Q: A tyrosine near the end of the target's chain lies among the loops of an antibody Fv. What are the two molecules?

A: The target is a TerB family tellurite resistance protein from Bacteroidota, or possibly one domain of it. All structures and binding effects here are model predictions, and experiments might show otherwise.

Q: These are the sequences, beginning with the target: MGIQELLSLFHNGKASAKSHMKNLIEMAAIDGHFDDVEYDLLKQIAKQNGVSESKLRHIRENPNEVKFELPADKKERFRQFYDLVHMMSVDNEIHPNEMSLCDLFAIKFGYPKSSSKELIQAIRSNIQNGQSADETFKRMDMYIL

The starting binder is: VH: EVKLLESGPGLVQPSQTLSLTCTVSGFSLTRYVVSWVRQPPGKGLEWIAAISGDGKKEYNSALKSRLSINRDTSKSQVFLKMNSLQTEDTAIYFCTRVSILFGLDYWGPGTMVTVSS VL: DIQMTQSPPSLSASLGDKVTITCQASQDILGYIAWYQQKPGKAPRQLIRYFNSLALGTPSRFSGSGSGRDFSFSISNVASEDIASYYCLQGYEGGTFGAGTKLEIK

Co-folded model of the target and the binder:
Amino acid sequence: MGIQELLSLFHNGKASAKSHMKNLIEMAAIDGHFDDVEYDLLKQIAKQNGVSESKLRHIRENPNEVKFELPADKKERFRQFYDLVHMMSVDNEIHPNEMSLCDLFAIKFGYPKSSSKELIQAIRSNIQNGQSADETFKRMDMYIL
Amino acid sequence: EVKLLESGPGLVQPSQTLSLTCTVSGFSLTRYVVSWVRQPPGKGLEWIAAISGDGKKEYNSALKSRLSINRDTSKSQVFLKMNSLQTEDTAIYFCTRVSILFGLDYWGPGTMVTVSS
Amino acid sequence: DIQMTQSPPSLSASLGDKVTITCQASQDILGYIAWYQQKPGKAPRQLIRYFNSLALGTPSRFSGSGSGRDFSFSISNVASEDIASYYCLQGYEGGTFGAGTKLEIK
């Protein structure tokens, strides 16, 4: 294994987190601007994923540098999708473009197209009832891919 | 087109082991949960067991000590075994596909199992 | 184990009526409930998934509602093809069917 391959493997340990932040930015900024509530949530999720504000700003300014990546772990993959649904739902109003993008993410995350809208609705209901991503996953684990 | 088809012995004696097979088509067992449901004649539905796309198993707690669910993903088959059969195990046995929100969205036609001496 | 109490055990309705069937769970199931129709001699068919979502091919005169422990299933404009038994199923932990409701048309 060459030095360049070793460095690539080391940097790729964070590739899922960068991809997640890019996806969240796309969801939050679908109409061209963040509102304050969306930006505050984005910063909270960035902190939870070990992404600094400077790294977050870099991703916002250079989206083409970030490749789409999914975690191998089923639970972490669901947590990322939960965060995307949360971002869409944070102001209690859902724009059709937000719903369409969230539906596309469900498919990209490997969830069946025939059930994507119902999955999104179920996650929204859990969010509205104060259930965390972990609590929601615990109940859905048997039924999600 | 999604299809499920049950097959089994029809008539079995008490104390024997029931072996049922569900053959599926139109979807992958590695992506969907398959479950078993039974219905005694003239009575309601009873959920029995399920096996998930990643191979996790779940059983009805009242029946768990007698049940085993397994699969062969390459043959698109799910298997149910039930030990120590009794006459109250007489029922139509259905296999079903589980949707992502835990709904049984596709059902086989069912297979009748009669437990009688 | 989660118990599901389904009411009533039977219903008699006239064509065009609205009928309602209820299921009460022994604990909060967060909308993890589905509703099934079973006609005599046939396998059950899913009508409602995740408490209020119509399954593919379900006529709009069928509906579901509820929250927490308490859920309802309704048929508006009852038709002769609705003669069947109806079951709820919780999917929050394992699976538990309600006892069923037999619908008859006068």

How do they meet?

A: Each chain is numbered sequentially; H: and L: mark the binder's heavy and light chains, and unprefixed residues are the target's. That tyrosine, Tyr143, touches H:Val33, H:Val98 and H:Phe102. CDR-H3 also lies against the helix bearing Glu118 and Ala122, CDR-H2 forms salt bridges with Lys74 and Asp141, and CDR-L3 meets Arg139. This design is the first running best.

Q: Is the effect of L:p.Tyr92Leu on affinity positive, negative, or null?

A: Negative, the model predicts. In CDR-L3, L:Tyr92 rests against Arg139 and hydrogen-bonds to it. Leucine keeps some hydrophobic bulk but has no polar tip, which may suit the arginine poorly. The candidate cannot be placed reliably, so its contacts are unknown.

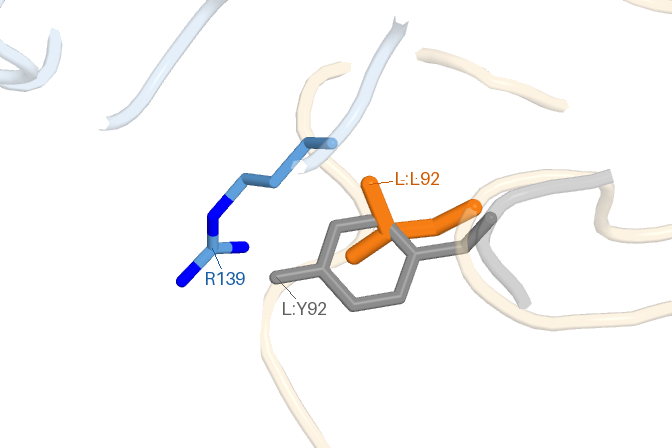
L:p.Tyr92Leu beside Arg139, with the old side chain gray, the new one orange and the target blue. In every panel, a dashed line is a polar contact in that particular model; the text goes by what most predictions agree on, which may be fewer bonds.

Q: After H:p.Leu101Glu/L:p.Tyr50Arg, how well does this binder bind?

A: Probably less well than before, with no dependable predicted complex. H:Leu101 in CDR-H3 sits against Glu118, Leu119 and Ala122, while L:Tyr50 in CDR-L2 covers Gln121, Ala122 and Ser125. Both mutations put charge on a closely packed helix face, and the glutamate could be repelled by Glu118. Either may be responsible.

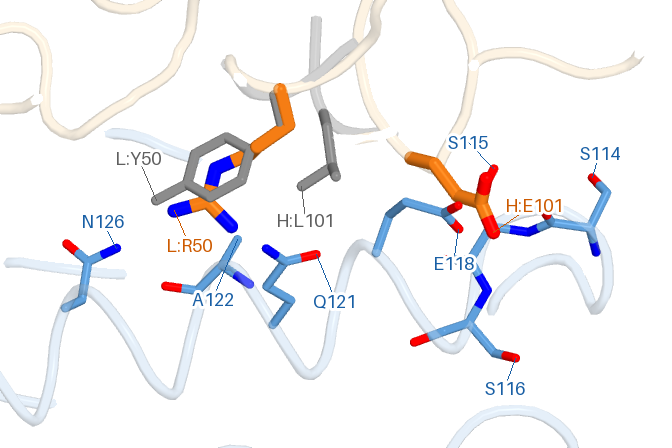
H:p.Leu101Glu/L:p.Tyr50Arg laid onto the earlier pose, near Glu118, Gln121 and Ala122.

Q: Is the H:p.Tyr32Arg/L:p.Tyr32Val candidate worse at binding than the running best?

A: Yes, it is predicted to be worse. H:Tyr32 in CDR-H1 only grazes Pro112 and Ser114, and L:Tyr32 in CDR-L1 brushes Asn126, Arg139 and Met140. Such light contacts do not explain the loss, and the new binding geometry is uncertain. The rings may help support their own loops.

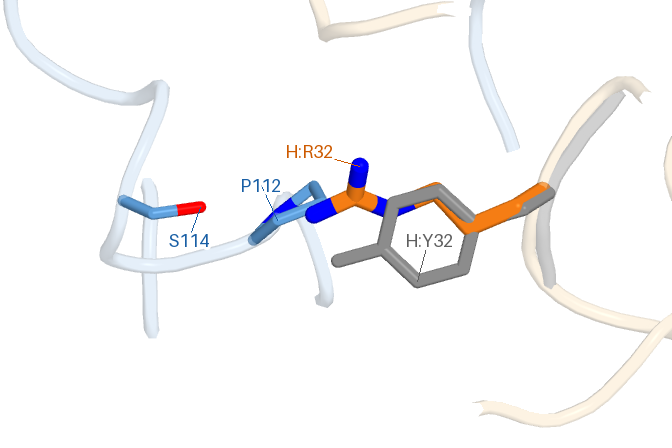
H:p.Tyr32Arg laid onto the earlier pose, near Pro112 and Ser114.

Q: Does L:p.Tyr92Thr make this a better binder?

A: No, a worse one by prediction, and its position on the target is unresolved. Threonine has a hydroxyl, as tyrosine does, but on a short, branched side chain. It plausibly lacks the reach to reproduce the packing and hydrogen bond with Arg139.

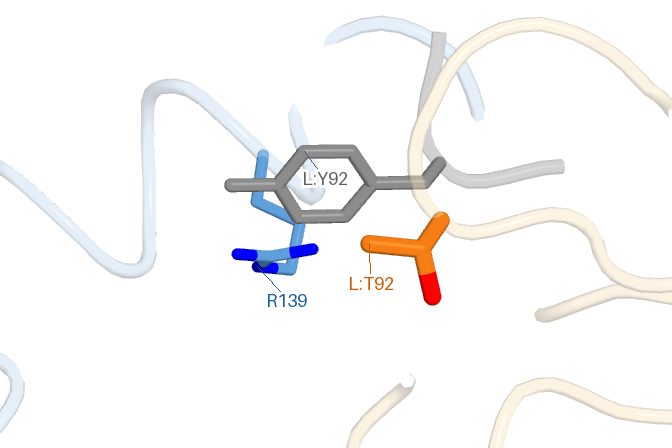
L:p.Tyr92Thr beside Arg139.

Q: Does H:p.Lys56Met tend to improve or spoil binding?

A: It tends to spoil predicted binding. H:Lys56 in CDR-H2 forms a salt bridge with Asp141 but also sits near the like charge of Lys74. Methionine removes attraction and repulsion together. No trustworthy pose emerges, though the outcome suggests the salt bridge is worth more than the repulsion costs.

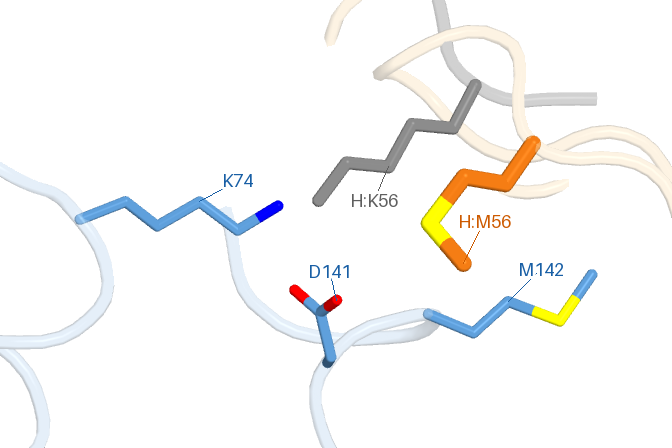
H:p.Lys56Met with Lys74, Asp141 and Met142.

Q: Does L:p.Tyr92Gln sacrifice binding strength?

A: No, computed strength is about preserved. Glutamine keeps the packing and hydrogen bond with Arg139 and adds a backbone hydrogen bond to it. Elsewhere, H:Lys56 gains packing on Asp141 and L:Tyr32 on Ala122, while H:Arg31 loses its bond to the Gly110 backbone. Length with a polar end, which leucine and threonine do not combine, seems sufficient here. With no clear gain, the starting design remains the running best.

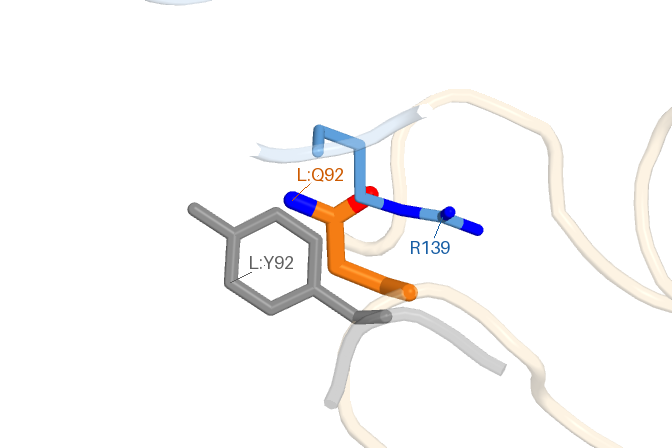
L:p.Tyr92Gln beside Arg139.

Q: What is the effect of H:p.Lys56Arg/H:p.Ile100His on affinity?

A: Negative in the prediction, which settles on no clear arrangement. Arginine keeps the charge that pairs with Asp141, though in a bulkier form. H:Ile100 in CDR-H3 nestles among Tyr111, Ser115, Leu119 and Ile144, a largely hydrophobic patch that a polar histidine may fit badly. The two effects cannot be separated.

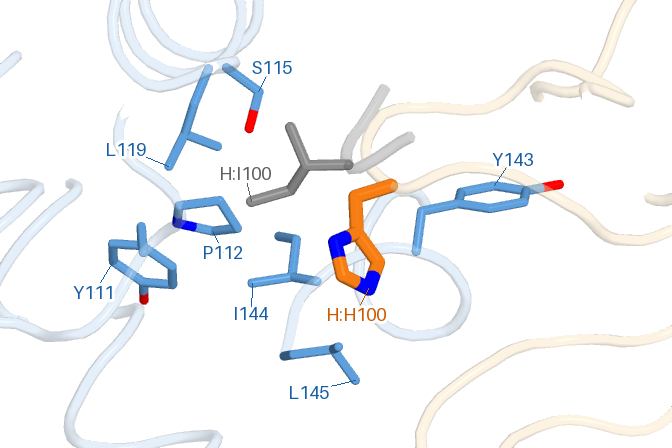
H:p.Ile100His with Tyr111, Ser115, Leu119 and Ile144.

Q: How well does the binder bind after H:p.Ser52Thr/L:p.Leu30Asp?

A: Less well, the model expects. H:Ser52 in CDR-H2 touches Met142, and L:Leu30 in CDR-L1 leans on Gln131. An added methyl might crowd the methionine, or aspartate might give up useful packing. Without a credible modelled complex, both remain guesses.

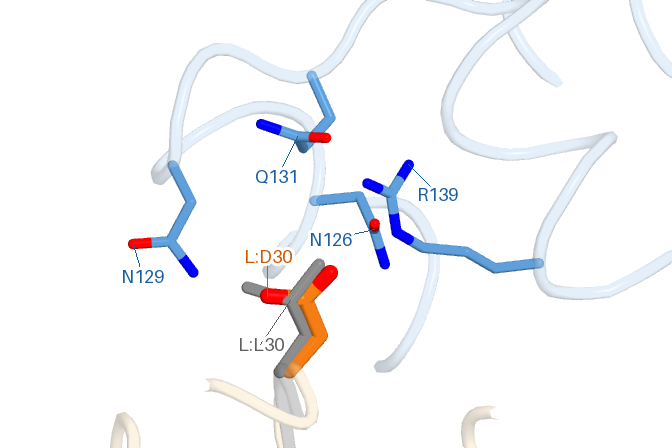
L:p.Leu30Asp laid onto the earlier pose, near Asn129, Gln131 and Arg139.

Q: Is H:p.Tyr32Leu/H:p.Ala50Gly worse at binding than the running best?

A: Yes, worse as computed, with its placement in doubt. H:Tyr32 makes only glancing contact with Pro112 and Ser114, as H:Ala50 in CDR-H2 does with Met142. These contacts offer little explanation, though losing a ring and adding a flexible glycine could loosen the loops.

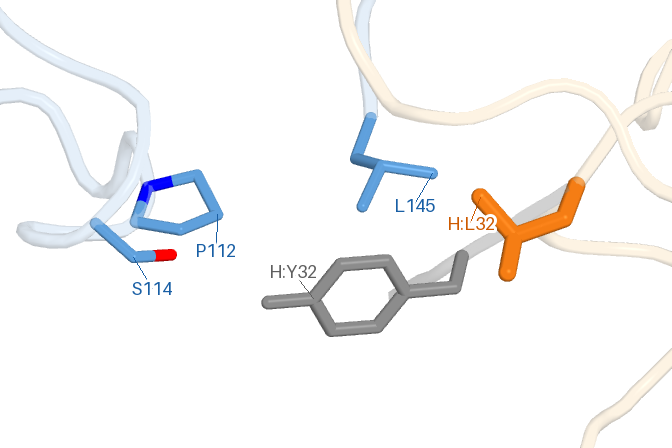
H:p.Tyr32Leu with Pro112, Ser114 and Leu145.

Q: Does H:p.Leu101Phe/L:p.Gly91Asn make this a better binder?

A: Yes, a far better one by prediction, and it becomes the running best. Where leucine touched Glu118, Leu119 and Ala122, H:Phe101 spans Glu118, Gln121, Ala122 and Ser125, with a backbone hydrogen bond to Glu118. In CDR-L3, the backbone hydrogen bond from position 91 moves from Tyr143 to Arg139.

Neighbours shift too. H:Ser99 and the H:Ile100 backbone now hydrogen-bond to Glu118, and H:Tyr32 to Ser114. H:Ile100 leaves Tyr111 and Ser115, and H:Arg31 releases Gly110. The gain plausibly comes from this reseating around Glu118, but neither mutation can be credited alone.

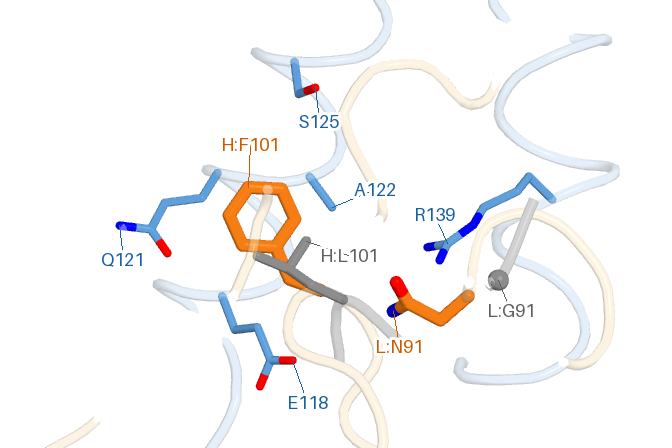
H:p.Leu101Phe/L:p.Gly91Asn with Glu118, Gln121, Ala122, Ser125 and Arg139, the old binder laid onto the new pose.

Q: Does H:p.Val98Ile/L:p.Asn91Gln tend to improve or spoil binding?

A: It tends to spoil it in the model. Each side chain grows by a carbon. H:Ile98 still contacts Tyr143, but L:Gln91 loses the backbone bond to Arg139 and merely skims Tyr143. H:Phe101 gains contact with Leu119, Met140 and Tyr143, while H:Ile100 loses its packing on Glu118 and its backbone bonds to Glu118 and Arg139. The extra packing apparently cannot make up for those losses.

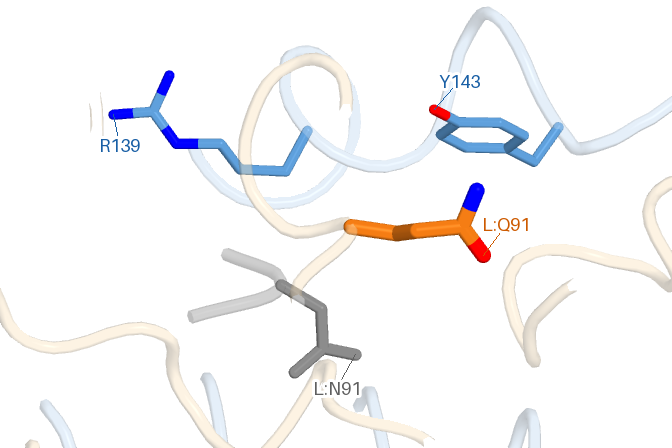
L:p.Asn91Gln with Arg139 and Tyr143.

Q: Does H:p.Ser99Asp/L:p.Leu30Phe sacrifice binding strength?

A: Yes, a great deal of predicted strength, and the pose becomes unreliable. H:Ser99 in CDR-H3 hydrogen-bonds to Glu118, so aspartate would set one negative charge against another. L:Leu30 now lies against Asn129 and Gln131, where a ring may be too bulky. Repulsion is an appealing explanation, but it is not isolated.

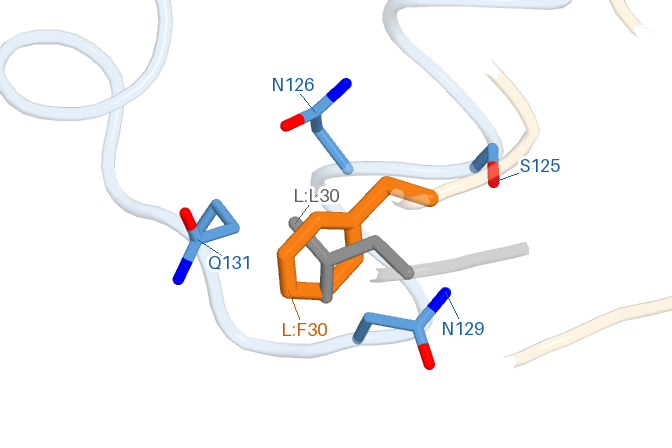
L:p.Leu30Phe with Ser125, Asn126, Asn129 and Gln131.

Q: Is the effect of H:p.Tyr32His/H:p.Ser99Gly positive, negative, or null?

A: Strongly negative for computed affinity, with no convincing complex. Both mutations remove a hydroxyl from a hydrogen-bonding residue: H:Tyr32 bonds to Ser114 and H:Ser99 to Glu118. Histidine may not reach as far, and glycine has no side chain to offer while making CDR-H3 more flexible. Either or both could matter.

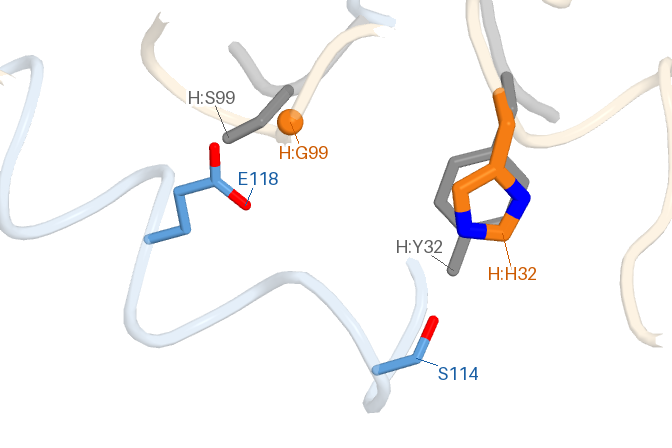
H:p.Tyr32His/H:p.Ser99Gly laid onto the earlier pose, near Ser114 and Glu118.

Q: After L:p.Tyr92Gln on the current running best, how well does it bind?

A: Probably better than before, by the model's estimate, so the mutation is carried forward. Tyrosine here packs against Arg139 and makes a backbone hydrogen bond to it; glutamine keeps only the packing. The contacts therefore do not explain the gain. The same mutation was neutral earlier, so its value seems to depend on its surroundings, which now include L:Asn91 and H:Phe101.

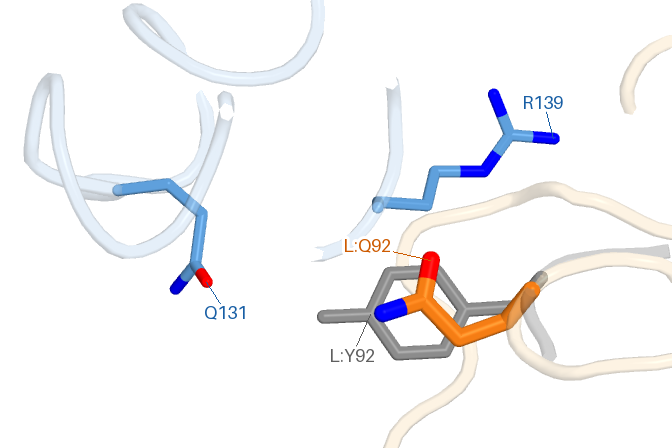
L:p.Tyr92Gln with Gln131 and Arg139.

Q: Is H:p.Arg31Ser/H:p.Phe101Leu worse at binding than the running best?

A: No, it is predicted to be better and takes over as the running best. In CDR-H1, serine touches Pro112 as arginine did. The restored H:Leu101 keeps the packing on Glu118, Gln121 and Ala122, and makes a backbone bond to Glu118 that phenylalanine lacks in the preceding design. L:Gln92 gains a backbone bond to Arg139, while L:Tyr32 loses one to the Ala122 backbone. The credit cannot be divided, but the ring at H:101 appears dispensable.

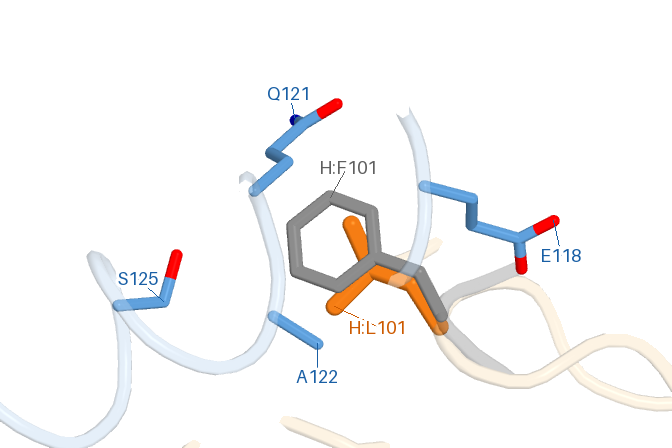
H:p.Phe101Leu with Glu118, Gln121, Ala122 and Ser125.

Q: Does H:p.Glu58Tyr/L:p.Tyr32Gln make this a better binder?

A: No, a far worse one in the prediction, which cannot locate it with confidence. H:Glu58 in CDR-H2 rests on Met142, and L:Tyr32 hydrogen-bonds to Asn126 while lying against Arg139. A ring could crowd the methionine, and glutamine may be unable to span both of the tyrosine's partners.

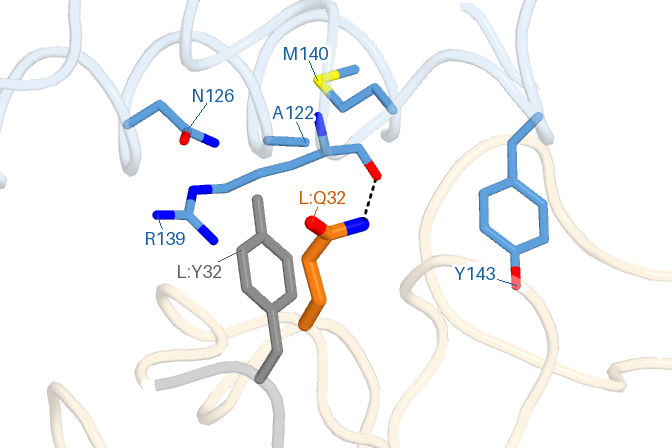
L:p.Tyr32Gln with Asn126, Arg139 and Met140.

Q: Which design is best overall?

A: The one carrying H:p.Arg31Ser/L:p.Gly91Asn/L:p.Tyr92Gln, with H:101 back to leucine. It is predicted to bind far better than the start, through a confidently modelled interface.

Its sequence is: VH: EVKLLESGPGLVQPSQTLSLTCTVSGFSLTSYVVSWVRQPPGKGLEWIAAISGDGKKEYNSALKSRLSINRDTSKSQVFLKMNSLQTEDTAIYFCTRVSILFGLDYWGPGTMVTVSS VL: DIQMTQSPPSLSASLGDKVTITCQASQDILGYIAWYQQKPGKAPRQLIRYFNSLALGTPSRFSGSGSGRDFSFSISNVASEDIASYYCLQNQEGGTFGAGTKLEIK

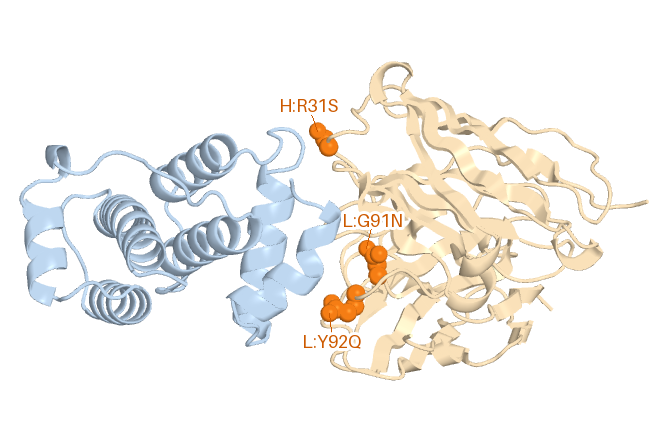
The final complex, with the target pale blue, the binder pale orange and side chains that differ from the start as orange spheres.

Q: What does this target want from a binder?

A: The predictions favor hydrogen bonds centred on Glu118 and Arg139. Glu118 takes the small hydroxyl of H:Ser99 and the backbones of H:Ile100 and H:Leu101. Arg139 bonds through the backbone with H:Ile100, L:Asn91 and L:Gln92, and position L:92 seems to prefer a long side chain with a polar end.

Around these, they favor hydrophobic residues at H:33, H:98 and H:100 against Tyr143, leucine or phenylalanine at H:101 against the helix, and complementary charges at H:Asp54 and H:Lys56 for Lys74 and Asp141. The tyrosine at position 32 of each chain looks worth keeping.

They disfavor leucine or threonine at L:92 and methionine at H:56. Acidic residues facing Glu118, histidine at H:100 and extra bulk at L:91 or around Met142 also look best avoided, though that evidence comes only from paired mutations.